Biochemist: The target is a UspA-like universal stress protein from Halobacteria: MYQRILLPTDGSESAHAALDHALDIARQYDAELHVLHVVSAAYAEGGPGHATAVEALEEHGEETFERIRERTEALDVETACEQRHGEPHAVIVEYADDADCDLTVMGTHGRTGLQRYLLGSVTEKVVRTSDVPVLTVRHGGSGE

The starting minibinder is: VRVTVRRVREGGREFVDVTVPADVPLPDEPEVVERLEILGLRVALALTPRGALAFVFYDPAGEPAAVVYRKLVGNTARIDEELLELVRELLRRR

Computed backbone of the complex, before any changes:
């Protein structure tokens, strides 16, 4: 029974397609949707511009949450939006454990051939260390 | 590679356990180790370099369209049957 679904997001089109799938699942199971935006330390070069870059990423995350909340409220999906800082894979696994999530949904683009379809390093690290299943779904199905 | 597939009931839930033989080494790149049908779904099973099993599912046109990843515990990856049904519905609606 899936009751708490984790959706890590960076606001990209891949994340947008993953949101559509996560919402379908959440509505089907009457589940909470947990939207997690990770501000990566990889953007944390030392120096005067670091704080400004971090603030820009934080603001982008809040804009993303606003768009998501509008949609989730319209669909009556209980939603928690949270921003955390750190290494993306570690934060995702930690959040899934903290919030007791049952499923992590991540986006990807469909490709021919298994090698081209396969894991980004963040996803592989999440899968290796998490007890929670990771589902990836190809964007751009048949489009009738 | 010969995998073992078992249906298991635990805690009132139904699972499919897939066990990879212990002598199969982890590959340098994700590698399909078996192709089979699980509960009516066409599945390619791929072993990853870091010790996970990817369950690759196909759309009606025969293209890979969804993947469920599970880590291996004691060479076994577990996927619950409810997740298999969820994938079936996602692939039919798209």
């Amino acid at each position: 029974m899936y009751q708490r679904i984790l959706l890590p997001t960076d606001g990209s089109e891949s994340a947008h397609a993953a949101l559509d799938h996560a919402l379908d699942i959440a509505r089907q199971y009457d589940a909470e949707l947990h939207v997690l935006h990770v501000v990566s330390a990889a953007y944390a070069e030392g120096g005067p511009g670091h704080a400004t870059a971090v603030e820009a990423l934080e603001e982008h995350g809040e804009e993303t949450f606003e768009r998501i909340r509008e949609r989730t409220e319209a669909l009556d999906v209980e939603t928690a939006c949270e921003q955390r800082h750190g290494e993306p894979h570690a934060v995702i696994v930690e959040y899934a454990d903290d919030a007791d999530c049952d499923l992590t949904v991540m986006g990807t683009h469909g490709r021919t051939g298994l090698q081209r379809y396969l894991l980004g390093s963040v996803t592989e690290k999440v899968v290796r260390t998490s007890d929670v299943p990771v589902l990836t779904v190809r964007h751009g199905g048949s489009g009738e | 590679v010969r995998v073992t597939v078992r249906r298991v009931r635990e805690g009132g839930r139904e699972f499919v356990d897939v066990t990879v033989p212990a002598d199969v080494p982890l590959p340098d790149e994700p590698e399909v180790v078996e192709r089979l049908e699980i509960l009516g779904l066409r599945v390619a099973l791929a072993l990853t370099p870091r010790g996970a099993l990817a369950f690759v599912f196909y759309d009606p046109a025969g293209e890979p369209a969804a993947v469920v990843y599970r880590k291996l515990v004691g060479n076994t990856a577990r996927i619950d049957e409810e997740l298999l049904e969820l994938v079936r519905e996602l692939l039919r609606r798209r």

Structural biologist: All structures and binding outcomes here are computed predictions, not measurements.

Biochemist: Binder A66 grazes target Y117 and L135 to V137, while helical L86 packs against target I25 and Y29. Does A66->K + L86->F raise binding?

Structural biologist: It doesn't; predicted binding falls sharply. K66 reaches target H21 and V137, F86 trades Y29 for D24 and Q28, and binder A65 loses its backbone bond to target R138. Either larger side chain may crowd the interface.

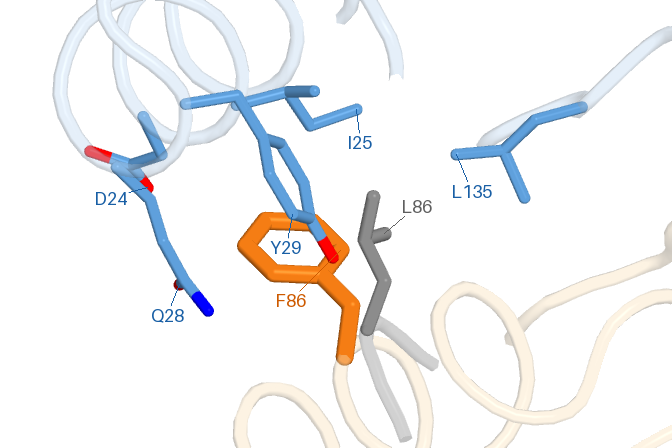
L86->F near target D24, I25, Q28 and Y29, with the old side chain gray, the new orange and target residues blue. The close-ups each come from a single predicted structure, whose polar contacts are dashed; the text counts only contacts that most of the models share.

Biochemist: A65's backbone bonds to target Y117 and R138, and D80 hydrogen-bonds to target Y2. Does A65->M + D80->Y improve, impair or maintain binding?

Structural biologist: It likely impairs it severely. No reliable bound arrangement emerges, so the cause is unclear.

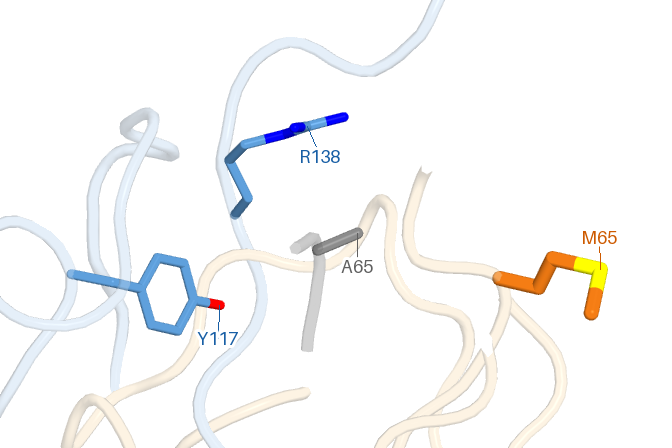
A65->M overlaid on the working design's pose, near target Y117 and R138.

Biochemist: Loop residue E63 brushes target R138. Does E63->D + L86->A, also changing the leucine against target I25 and Y29, help?

Structural biologist: No, predicted binding stays about the same. D63 still brushes R138, and A86 keeps only Y29, so leucine's full reach seems dispensable.

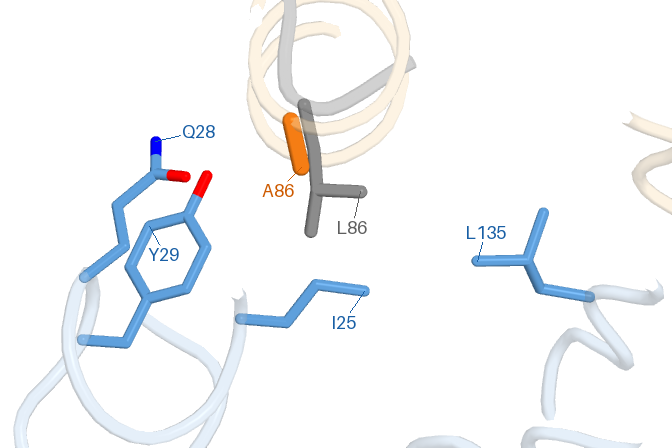
L86->A near target I25 and Y29.

Biochemist: R50 salt-bridges target E124, close to like-charged R128, and A66 makes only glancing contacts. How would R50->V + A66->K change the interaction?

Structural biologist: It is predicted to weaken it greatly, with no convincing placement. Valine cannot make the bridge, but K66 recurs from an earlier loss, so either could be responsible.

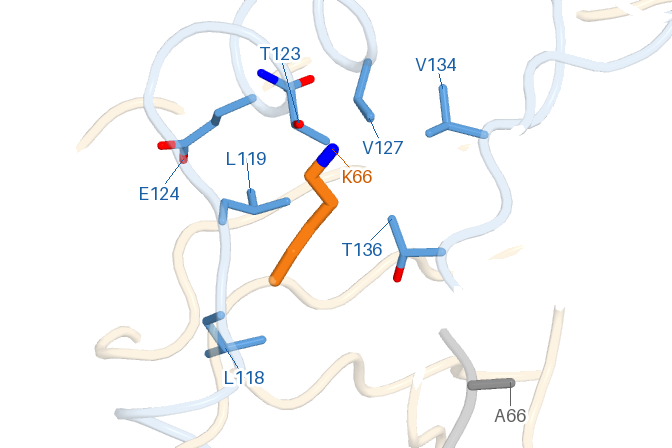
A66->K overlaid on the working design's pose, near target L118, L119, V134 and T136.

Biochemist: Strand residue Y69 packs against target L119, V127, V134 and T136, and K71 salt-bridges target D131. What is the impact of Y69->F + K71->E?

Structural biologist: Predicted binding strength drops steeply. F69 keeps its backbone bond and much of its packing, while E71 puts a negative charge beside D131. Repulsion is the likelier explanation.

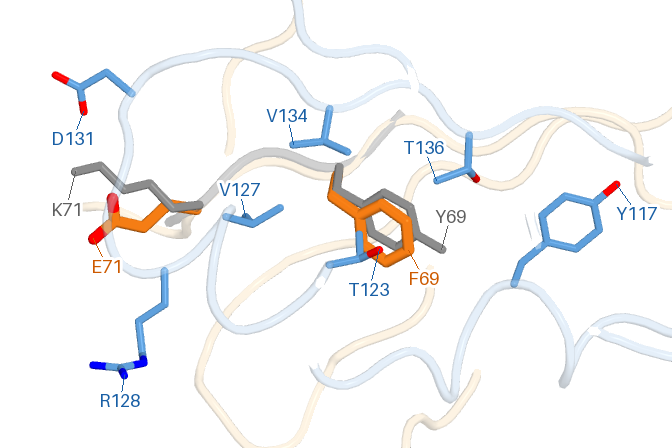
Y69->F + K71->E near target V127, D131, V134 and T136.

Biochemist: L86 rests on target I25 and Y29, and R94 salt-bridges target D24. Is binding worse or better with L86->I + R94->W?

Structural biologist: Better, in the prediction, and this becomes the working design. I86 adds target Y2 to those contacts, while W94 gives up the bridge to pack against target H21, V137 and R138. Broader hydrophobic packing may explain the gain, though neither mutation can be credited alone.

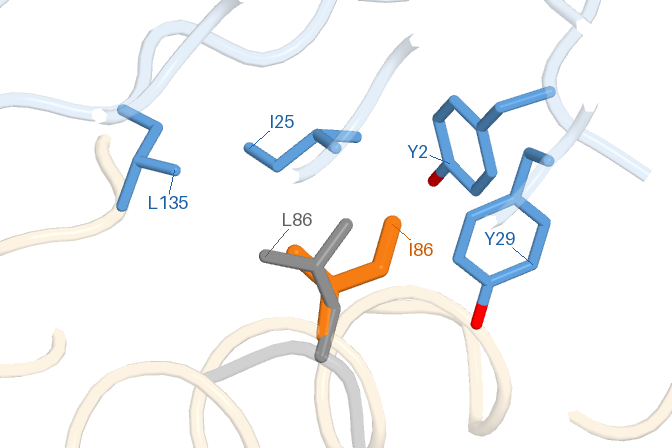
L86->I near target Y2, I25 and Y29.

Biochemist: R50 and K71 bridge to target E124 and D131, respectively. Does R50->H + K71->Y raise binding?

Structural biologist: It doesn't; predicted binding is far lower, and the complex is uncertain. Giving up both positive charges may cost too much.

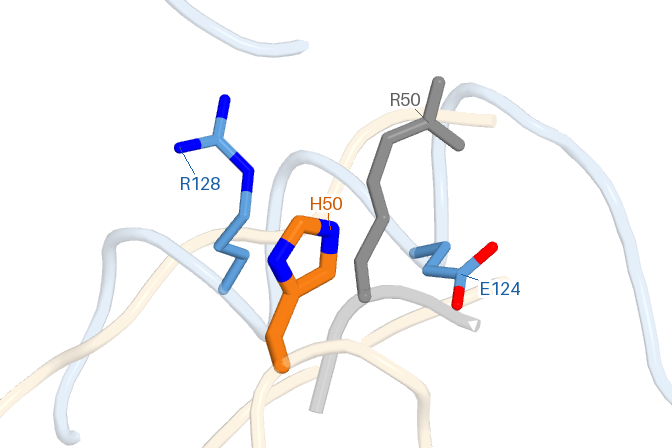
R50->H overlaid on the working design's pose, near target E124 and R128.

Biochemist: A46 skims target L118, and helical E89 leans on target Q28. What do you estimate for A46->P + E89->H?

Structural biologist: It likely maintains binding. P46 makes no lasting contact, while H89 keeps Q28 and hydrogen-bonds to target D24. Binder A65 loses its bond to target Y117, perhaps offsetting that.

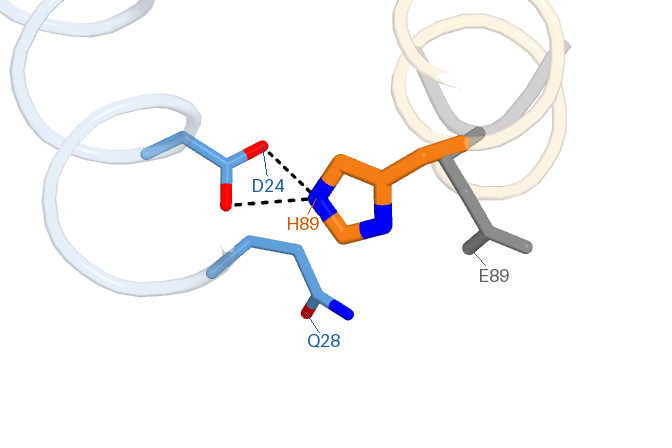
E89->H near target D24 and Q28.

Biochemist: K71 pairs with target D131, and helical L90 packs against target H21 and I25. Does K71->V + L90->M make it bind better?

Structural biologist: No, it is predicted to bind far worse, without a dependable pose. Losing the positive charge at 71 is again a plausible cause, although M90 may contribute.

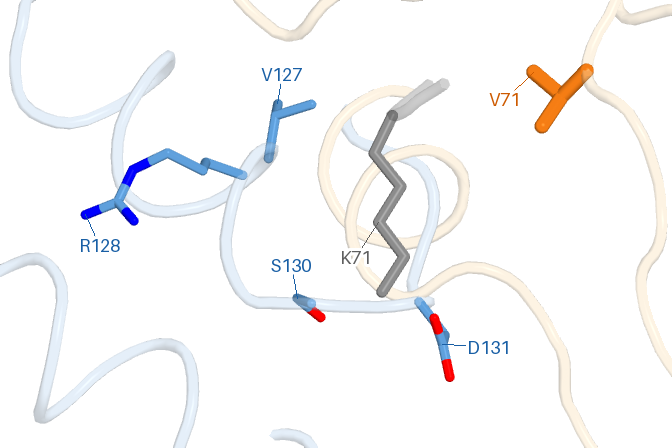
K71->V overlaid on the working design's pose, near target R128 and D131.

Biochemist: D59 salt-bridges target R138, while P64 bonds to R138 through its backbone and packs against target L114 and Y117. How would D59->R + P64->E change things?

Structural biologist: Modelled binding weakens greatly, and the binder cannot be placed reliably. R59 could repel R138, and losing proline could loosen the loop.

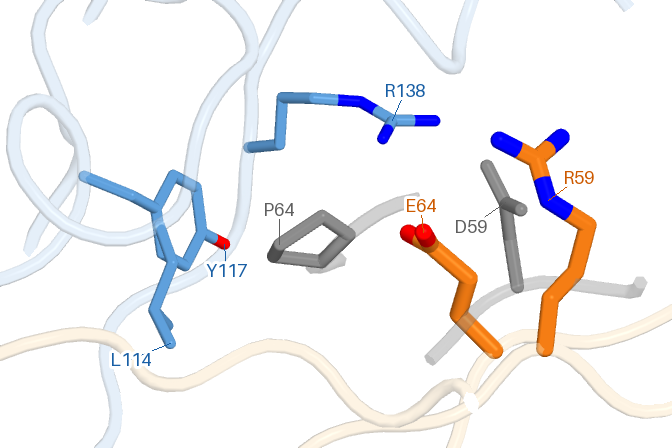
D59->R + P64->E overlaid on the working design's pose, near target L114, Y117 and R138.

Biochemist: A65 bonds to target Y117 and R138. Y69 now hydrogen-bonds to target L118's backbone and packs against T123, V127, V134 and T136. What is the impact of A65->V + Y69->F?

Structural biologist: Predicted binding strength is essentially unaffected. V65 keeps only the R138 bond, and F69 retains the packing. The hydroxyl seems optional, which points further toward K71->E in the earlier loss with F69.

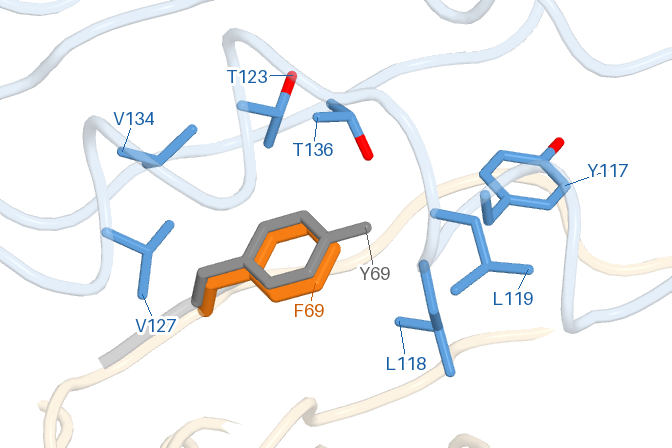
Y69->F near target L118, T123, V127, V134 and T136.

Biochemist: A66 lightly touches the target's strand around T136, and I86 sits against target Y2, I25 and Y29. Worse or better with A66->I + I86->Y?

Structural biologist: Worse, by prediction. I66 gains no firm contact. Y86 hydrogen-bonds to target D24 but leaves Y2 and Y29, while binder E82 and L83 each lose some packing. Like phenylalanine, tyrosine may be too bulky here, though I66 could share the blame.

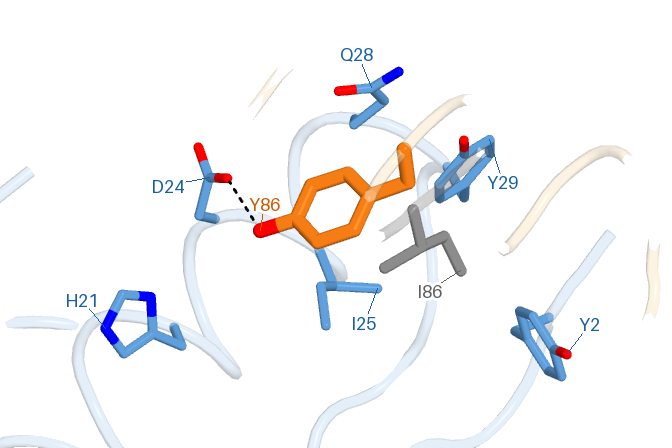
I86->Y near target Y2, D24, I25 and Y29.

Biochemist: Next to the lightly engaged A66, V67 packs against target Y117 and L118 and pairs backbones with T136. Does A66->Q + V67->I raise binding?

Structural biologist: It doesn't; predicted binding falls heavily, with no trustworthy complex. Extra bulk may disturb the pairing of binder and target strands.

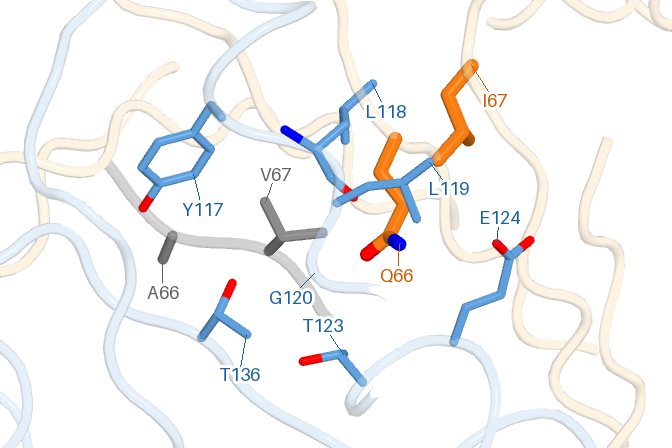
A66->Q + V67->I overlaid on the working design's pose, near target Y117, L118 and T136.

Biochemist: V68 grazes target V134 and L135. E82 hydrogen-bonds to target M1's backbone and packs against M1, Y2 and Y29. Your estimate for V68->I + E82->M?

Structural biologist: It likely maintains binding. I68 remains peripheral, M82 keeps only Y29, and binder D80 loses its bond to Y2. These hydrogen bonds appear expendable.

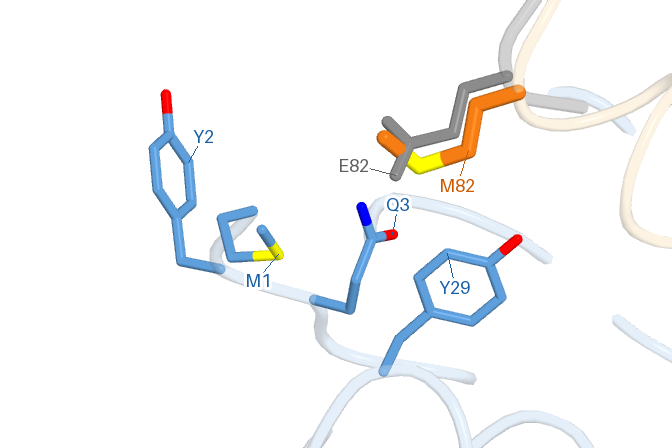
E82->M near target M1, Y2 and Y29.

Biochemist: The binder's loop residue V24 has no stable target contact, while V67 meets target Y117, L118 and T136. Does V24->A + V67->T help?

Structural biologist: Yes, predicted binding goes up, making this the working design. A24 also lacks stable contact, and T67 keeps only the backbone bond to T136. Binder P64 shifts from target Y117 to G113, and K71 gains target T129. Threonine suits strands, but the contacts don't clearly explain the gain or which mutation supplies it.

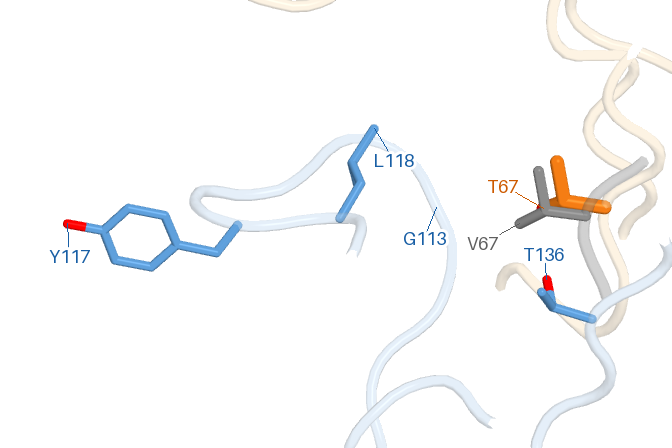
V67->T near target G113, Y117, L118 and T136.

Biochemist: R50 bridges to target E124 and packs against R128, while K71 bridges to target D131 and touches T129. How would R50->H + K71->R change the interaction?

Structural biologist: It likely wouldn't change it. H50 keeps the packing without the bridge, and R71 preserves both of lysine's contacts while adding R128. The charge at 71 therefore seems more important than that at 50.

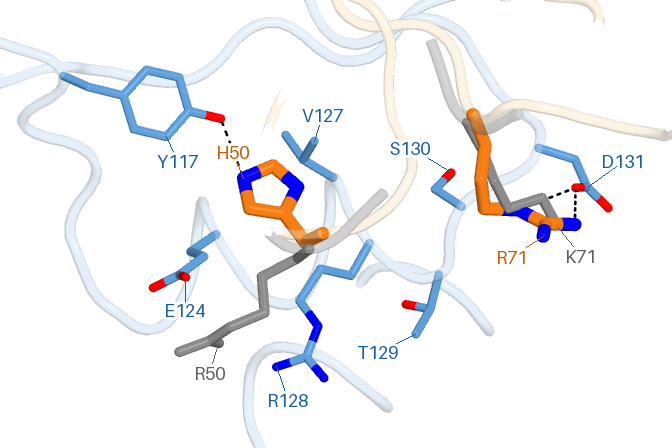
R50->H + K71->R near target E124, R128, T129 and D131.

Biochemist: Which design is best overall?

Structural biologist: The one carrying V24->A + V67->T + L86->I + R94->W, with a confidently modelled interface and far better predicted binding than the start: VRVTVRRVREGGREFVDVTVPADAPLPDEPEVVERLEILGLRVALALTPRGALAFVFYDPAGEPAATVYRKLVGNTARIDEELLEIVRELLRRW

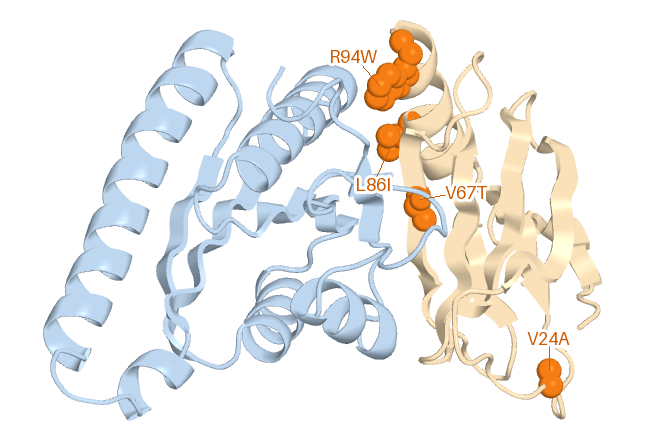
The whole final complex, with the target pale blue, the binder pale orange and side chains differing from the start as orange spheres.

Biochemist: What does this target want from a binder?

Structural biologist: The predictions favor a strand whose positions 65, 67 and 69 pair backbones with target R138, T136 and V134. Along it, they favor alanine at 66, threonine at 67, an aromatic ring at 69, and lysine or arginine at 71 facing target D131. Nearby, D59 and P64 hold target R138.

They also favor hydrophobic packing from the helix and its end: L83 on target Y2 and P133, I86 on target Y2, I25 and Y29, and L90 and W94 on target V137.

They argue against enlarging 66, placing an aromatic ring at 86, removing the positive charge at 71, or replacing D59 and P64 together. Since the mutations all come in pairs, each single-position preference remains an inference.